Refining a minibinder against an Agaricales protein-tyrosine-phosphatase

The target is a protein-tyrosine-phosphatase from Agaricales.

Target sequence: MDENAPALILEPYLFLGPVEAASPGAVLMNGITHVLTIGGTRPPRDPDDLNHVVYRRIPLANRPTSIVNESSLADEFIDSARASNGKILVHCRAGMSRSPSIVAAYLMKRYNMSLKQALGMCIRARPRVNPNPVLLELLKEMEMSLRGVCSLDVVALPAKRGERLALFGIPAA

Starting binder sequence: SDDEDDLDDAIARLLDELDVLGDQAVEFNMTSSEVAKKAYGLAEELGVMNPRGIRTAEKFLREFQ

Co-folded model of the target and the binder:
């Protein structure tokens, strides 16, 4: 598995990855029309080949006090990509914590998924996904607000990949 | 292996923390020495004071200059 490639989270349009997944070659190869940057690390641009691609950035720290506004802005941009029959990559520096949190929030709000389901989709496609405990708590608060339940009872996802996959019912190799 | 995956994940976590440090360095006008101390401190905290972690921190410091 190429950890630097865009990971398809939800057919046909929603991809997740690190900043490397937003390289001009990867964007062209995967037909990506929209790139959403979460945080401070912007992808390289090629204005000759990628001037049709719509870029947006939403600042987000690793340990914010809230993600409500950032999630709302992200949802609108993801919705616009979907409405245009485009393909969107949501990325952060490592594709591990911030951008998966934004994607999980989107899935919970737009597809009525539990947090476990939403993160499970991300982890299945990209096993490195591991939102930090602050972001995980904010996602759990969002789930409680949306659904009145908590689908994950851990404070932190396991650091060891095998234990994390097992938590989400994803078979080991 | 699980050990290689765990190391890869720790390096990815270091990259996330260095991204935030870079923003802080600009916002607070930190010196190169202050940034370097914090970068190696992050690698130590994450348990990656090894060749890969050190190369990751040093690459960040070169690009930050």
């Amino acid at each position: 598995m190429d950890e630097n490639a865009p990971a398809l989270i939800l057919e046909p349009y929603l991809f997740l990855g690190p900043v490397e997944a937003a390289s001009p070659g990867a964007v062209l190869m995967n037909g990506i029309t929209h790139v959403l940057t979460i945080g401070g690390t912007r992808p390289p641009r090629d204005p000759d080949d990628l001037n049709h691609v719509v870029y947006r950035r939403i600042p987000l720290a690793n340990r914010p006090t809230s993600i409500v506004n950032e999630s709302s802005l992200a949802d609108e941009f993801i919705d616009s990509a979907r409405a245009s029959n485009g393909k969107i990559l949501v990325h952060c520096r490592a594709g591990m914590s911030r951008s998966p949190s934004i994607v999980a929030a989107y899935l919970m709000k737009r597809y009525n998924m539990s947090l476990k389901q939403a993160l499970g989709m991300c982890i299945r496609a990209r096993p490195r996904v591991n939102p930090n405990p602050v972001l995980l708590e904010l996602l759990k608060e969002m789930e409680m607000s949306l659904r009145g339940v908590c689908s994950l009872d851990v404070v932190a996802l396991p650091a060891k990949r095998g234990e994390r996959l097992a938590l989400f019912g994803i078979p080991a190799a | 292996s699980d050990d290689e995956d765990d190391l890869d994940d720790a390096i990815a976590r270091l990259l996330d923390e260095l991204d935030v440090l870079g923003d802080q360095a600009v916002e607070f006008n930190m010196t190169s020495s202050e940034v370097a101390k914090k970068a190696y401190g992050l690698a130590e905290e994450l348990g990656v004071m090894n060749p890969r972690g050190i190369r990751t921190a040093e690459k960040f410091l070169r690009e930050f200059q």

All structures and outcomes here come from computed predictions, not from measurements.

The first step replaces R with F at position 13, in the binder's first helix, and the variant ranks worse than the starting sequence. Binder R13 lies against target M96 and hydrogen bonds to the backbone of target N130. Phenylalanine keeps the M96 contact and reaches target N132, but its ring cannot donate a hydrogen bond. A long, flexible side chain with a polar tip may suit this spot better.

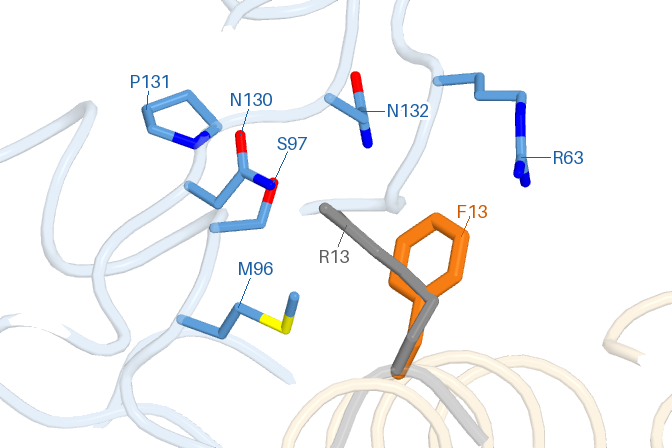
R to F at binder position 13, with the old side chain in gray, the new one in orange, and target residues including M96, N130 and N132 in blue. Dashes in these pictures mark polar contacts in a single prediction; the text counts only contacts that most of the models share.

Combining R to E at position 13 with D to T at position 16 scores far below the parent sequence. In the parent, binder D16 forms a salt bridge with target R98 and a hydrogen bond to the backbone of target A94. The pair reverses one charge and removes another, but the variant cannot be placed reliably on the target, and neither replacement can be blamed alone.

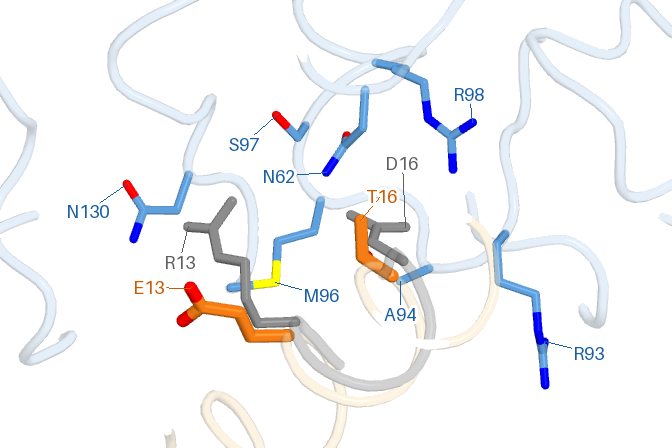
R to E at position 13 and D to T at position 16, near target A94, M96, R98 and N130.

With L to F at position 15, the design ranks worse. Binder L15 rests against target R93, whereas phenylalanine only grazes it, and the neighboring binder D16 loses its hydrogen bond to the target A94 backbone. The rigid ring may fit less comfortably along the arginine than leucine does.

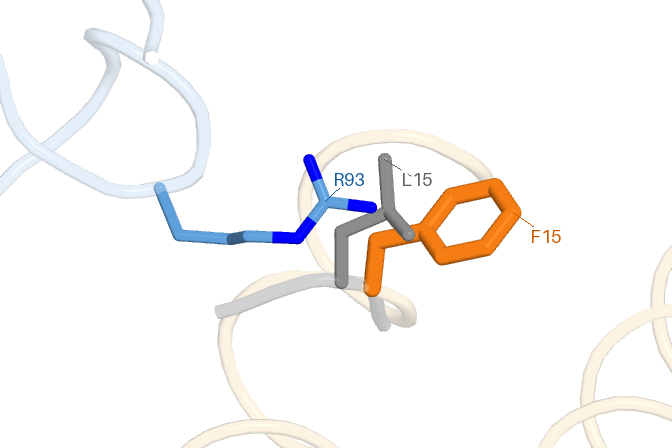
L to F at position 15, beside target R93.

V to D at position 20 scores far above the parent sequence. Valine simply touches target N62. Aspartate keeps that contact and adds hydrogen bonds to both the side chain and the backbone of N62. The likely lesson is that this polar target loop offers hydrogen bond donors that a hydrocarbon side chain cannot use. D20 is carried forward in the new parent sequence.

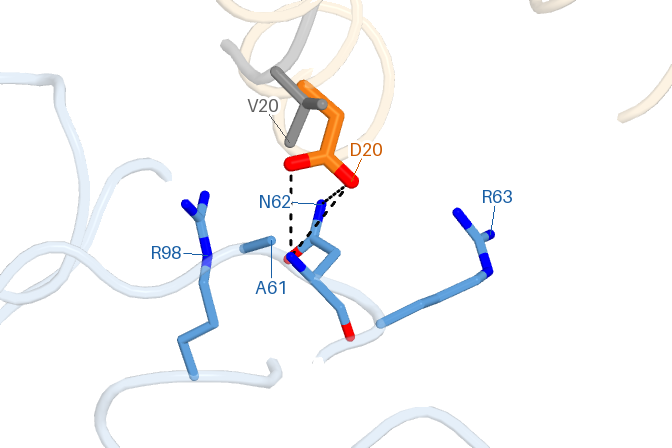
V to D at position 20, with target A61, N62, R63 and R98.

The next step pairs D to W at position 8 with D to Y at position 16, and it ranks far worse. Binder D8 only brushes target R128, while binder D16 engages target N62, A94 and R98. No dependable arrangement of the complex emerges for the variant. Trading small acids for bulky rings could spoil both fit and charge pairing, though the two replacements cannot be judged separately.

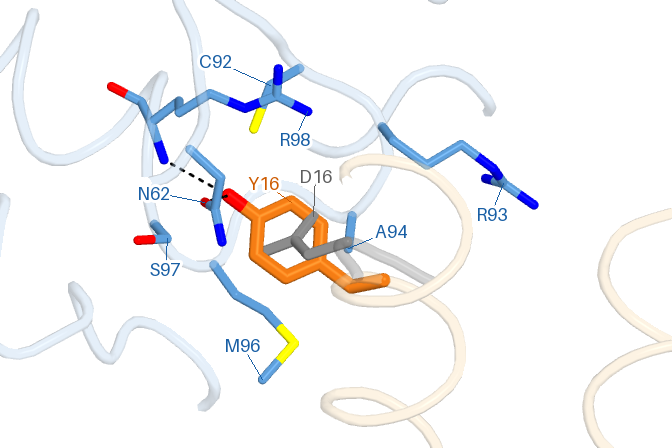
D to Y at position 16, among target residues including N62, A94 and R98.

D to E at position 5, together with L to F at position 15, scores below the parent sequence. Binder E5 still touches target R161 but lacks the salt bridge that D5 makes, and binder D6 no longer rests against target K160. This time binder F15 keeps contact with target R93. Since F15 also ranks worse on its own, the result says little against E5.

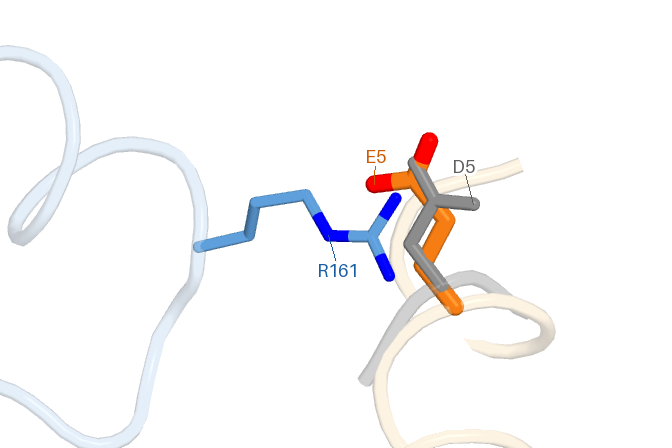
D to E at position 5, beside target R161.

Replacing V with K at position 26 leaves the ranking about the same. Neither side chain makes a lasting contact with the target from this part of the first helix, so the added charge appears to have no partner there. The parent sequence keeps V26.

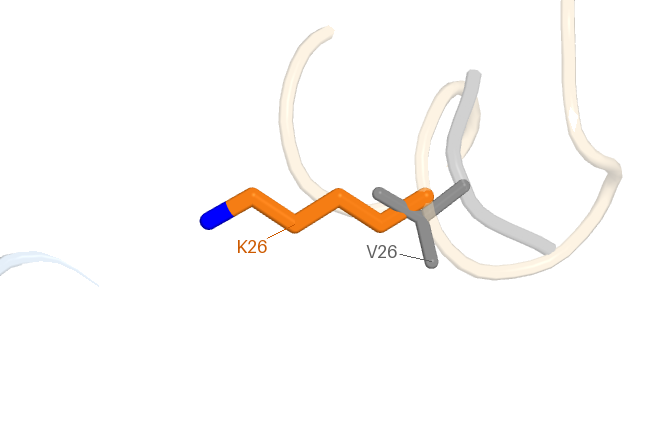
V to K at position 26, with no target residue near enough to be drawn.

D to I at position 16 ranks worse. Isoleucine makes nonpolar contact with target A94 and M96, but the hydrogen bonds to target N62 and A94 and the salt bridge to target R98 disappear. Binder D19 also gives up its bonds to target T41 and R98 and pairs with target R93 instead. Hydrophobic contact seems a poor substitute for an acid within this polar network.

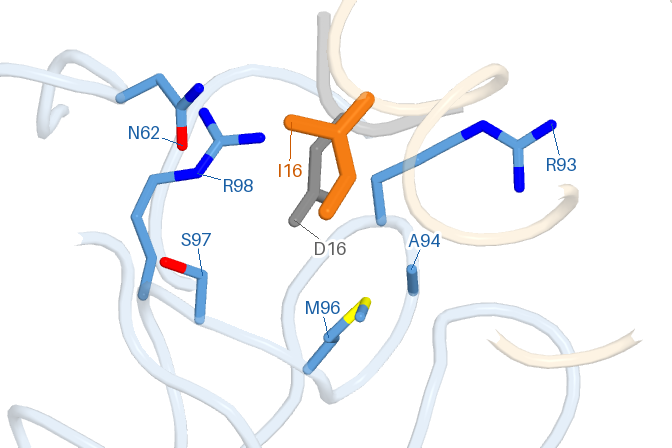
D to I at position 16, with target N62, R93, A94, M96 and R98.

A variant with R to H at position 13 scores below the parent sequence. Histidine stays against target M96 but does not bond to the target N130 backbone. Nearby, target N62 gains a hydrogen bond with binder E17 and loses one with the backbone of binder D16. Although polar, histidine is shorter than arginine and mostly uncharged, which may explain why it cannot stand in.

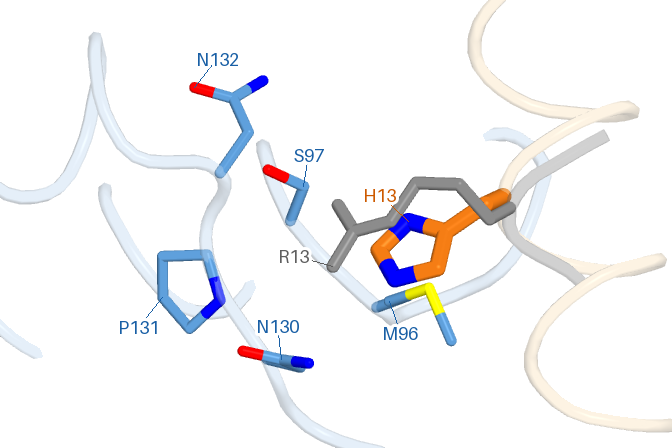
R to H at position 13, near target M96, N130 and N132.

L to F at position 42, in the binder's second helix, ranks better. Leucine has no consistent target contact, while phenylalanine just reaches target R63. Aromatic rings can associate favorably with arginine's flat, charged end, but this touch is light, and the backbone of binder D16 loses its hydrogen bond to target N62. The contacts therefore explain the gain only in part. F42 joins D20 in the parent sequence.

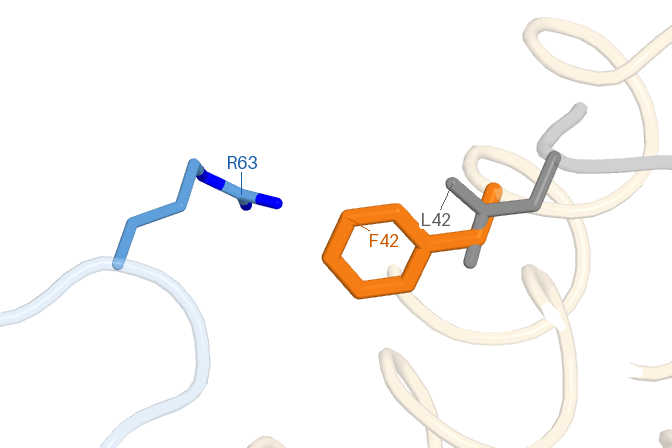
L to F at position 42, beside target R63.

D to E at position 9 scores about level with the parent sequence. Binder D9 touches target M96 and forms salt bridges with target R128 and R161. The longer glutamate lies against M96 and R128 and pairs with target R161 and R164. This arginine cluster apparently accommodates either acid through an exchange of partners. D9 stays.

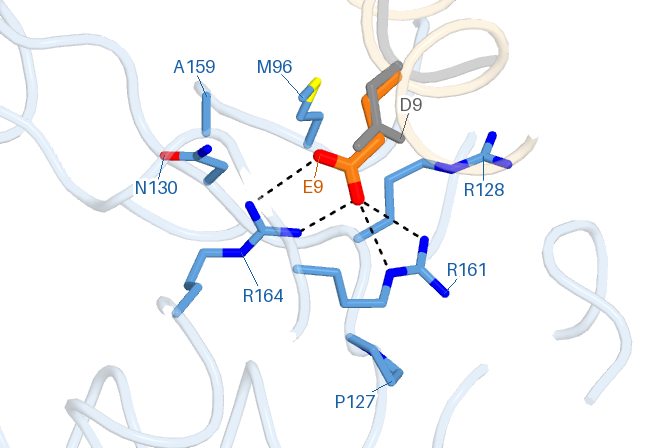
D to E at position 9, with target M96, R128, R161 and R164.

Changing R to W at position 13 gives a design that ranks worse. Tryptophan covers target M96, N130 and N132, yet the hydrogen bond to the N130 backbone is missing, and binder D9 loses contact with M96. As with phenylalanine and histidine, a ring seems unable to reproduce arginine's mix of reach, flexibility and charge.

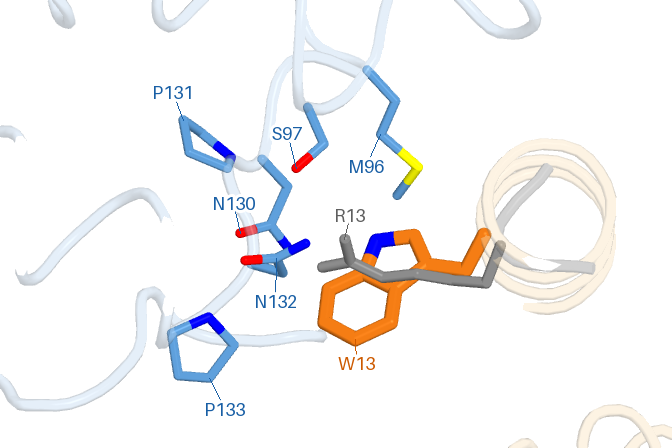
R to W at position 13, near target M96, N130, N132 and P133.

D to R at position 6 and D to E at position 9, made together, bring no real change in rank. Binder D6 has a salt bridge with target K160, whereas R6 finds no stable partner. Binder E9 repeats its earlier contacts, and binder R13 gains a hydrogen bond to target N130. Because E9 alone is neutral, the K160 salt bridge looks dispensable. Neither replacement is kept.

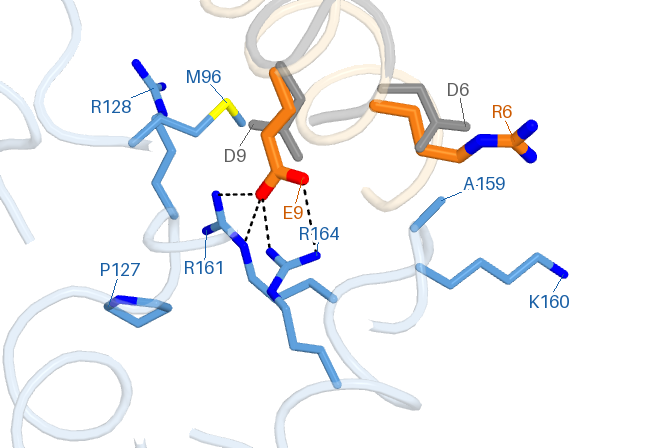
D to R at position 6 and D to E at position 9, with target R128, K160, R161 and R164.

Another step combines D to E at position 5 with D to N at position 19, and it scores above the parent sequence. Here binder E5 retains the salt bridge with target R161. Binder N19 still hydrogen bonds to target T41 and touches target R93, but gives up the bonds to the target G40 and T41 backbones and the salt bridge with target R98.

Other contacts rearrange as well. Binder D6 trades its salt bridge with target K160 for a hydrogen bond to the R161 backbone, binder A12 takes over from D9 against target M96, binder D16 gains a hydrogen bond to target N62, and binder D8 loses a salt bridge with target R128. Removing a charge may ease repulsion among binder positions 16, 19 and 20, but neither replacement is tested alone. Both enter the parent sequence.

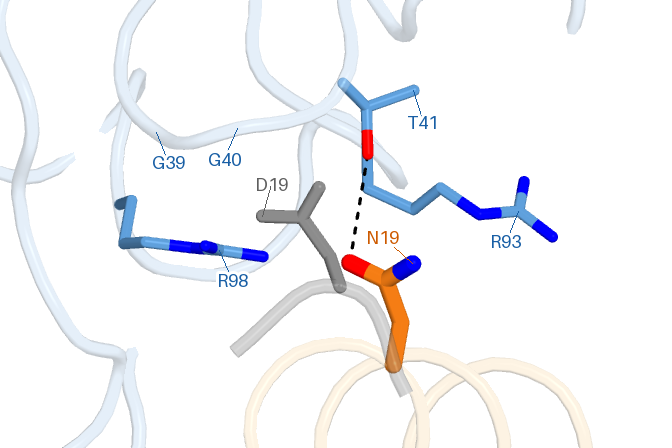
D to N at position 19, with target G40, T41, R93 and R98.

F to E at position 42 ranks worse. In the current parent, binder F42 sits against target R63. Glutamate might be expected to form a salt bridge there, but it hardly meets the arginine. Binder E17 also loses contacts with target N62 and N132, although binder R13 and N19 gain hydrogen bonds. At this position, a broad aromatic surface seems more useful than an opposite charge.

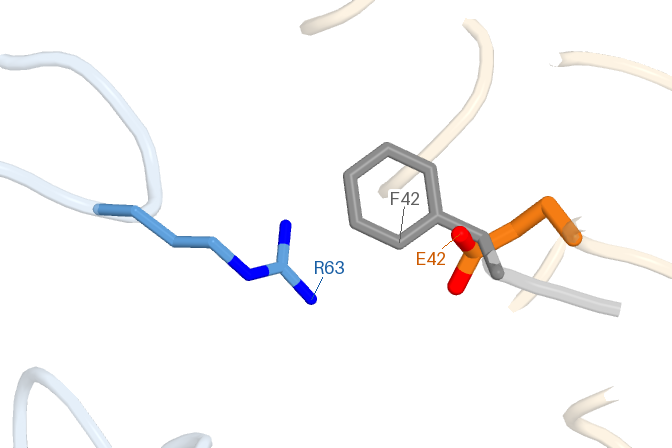
F to E at position 42, beside target R63.

With D to L at position 20 and F to W at position 42, the design scores far below the parent sequence. Binder D20 touches target A61 and N62, bonds to the N62 backbone and now also pairs with target R98. Leucine merely touches N62, while tryptophan preserves the contact with target R63. The contacts point toward position 20, though W42 may contribute too.

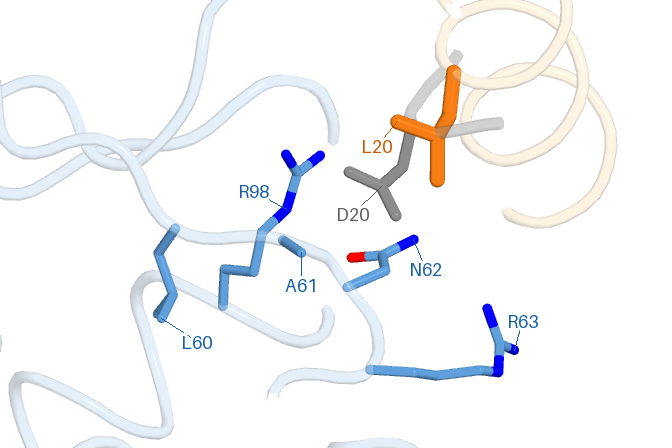
D to L at position 20, with target A61, N62, R63 and R98.

A to Q at position 12 ranks about the same as the parent sequence. Both side chains lean on target M96, and glutamine's amide finds no hydrogen bond on the target. There appears to be room for a larger residue but no benefit from this one, so A12 remains.

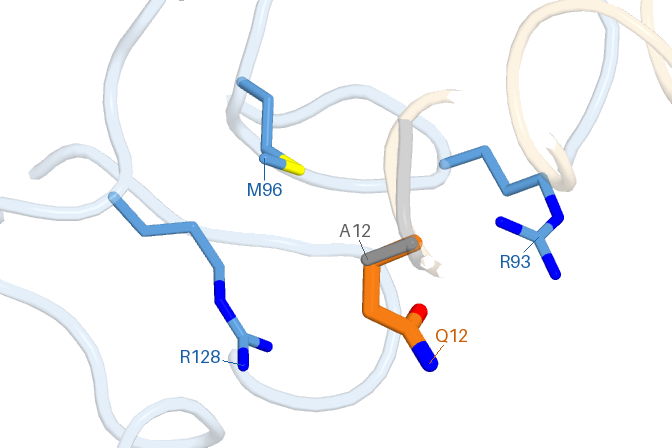
A to Q at position 12, near target R93, M96 and R128.

D to V at position 20, which restores the starting residue, scores far below the parent sequence. Valine still touches target N62, but loses the hydrogen bond to its backbone, the contact with target A61 and the salt bridge with target R98. Binder A12, R13 and E17 also shed contacts. This single replacement supports the inference that the polar bonds of D20 help seat the first helix.

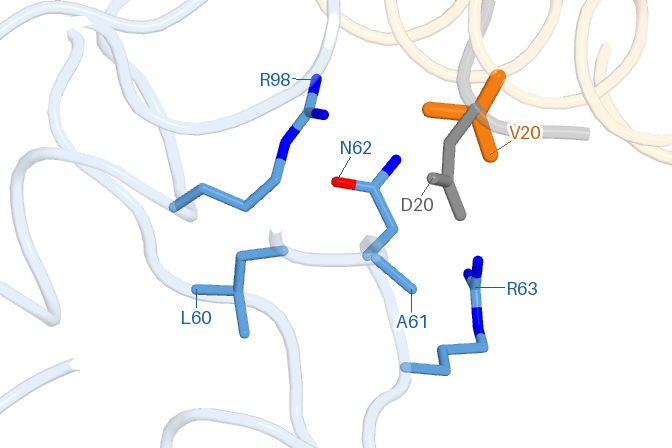
D to V at position 20, with target A61, N62, R63 and R98.

The best design overall carries D to E at position 5, D to N at position 19, V to D at position 20 and L to F at position 42. It ranks far better than the start, and its interface is predicted with confidence.

Final binder sequence: SDDEEDLDDAIARLLDELNDLGDQAVEFNMTSSEVAKKAYGFAEELGVMNPRGIRTAEKFLREFQ

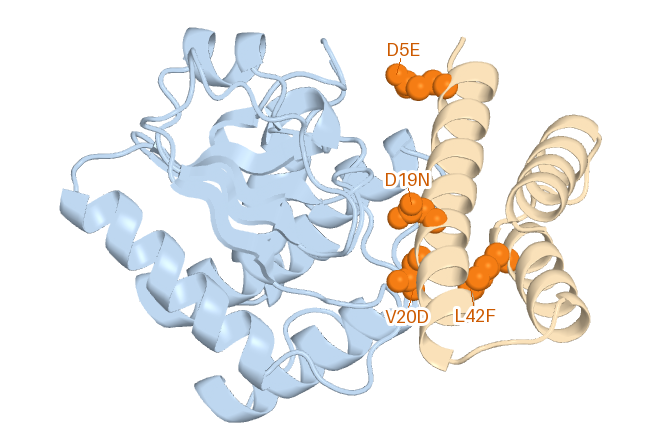
The whole final complex, with the target in pale blue, the binder in pale orange and the side chains that differ from the start as orange spheres.

Against this target, the predictions favor a helix that presents acids to an arginine-rich surface. The clearest preference is aspartate at binder position 20, facing target N62 and R98, with binder D16 engaging the same pair. Binder E5 and D9 meet the target cluster of R128, R161 and R164, and either acid serves at position 9. Binder E17 links target N62, R63 and N132, though it is never varied.

The predictions also favor arginine at position 13 against target M96 and N130, leucine over phenylalanine at position 15, and phenylalanine at position 42 against target R63. Neutral binder N19, beside target T41 and R93, is supported only in combination with E5. Positions 6, 12 and 26 tolerate the replacements tried. The choices to avoid are hydrophobic side chains at positions 16 and 20, rings at position 13 and glutamate at position 42.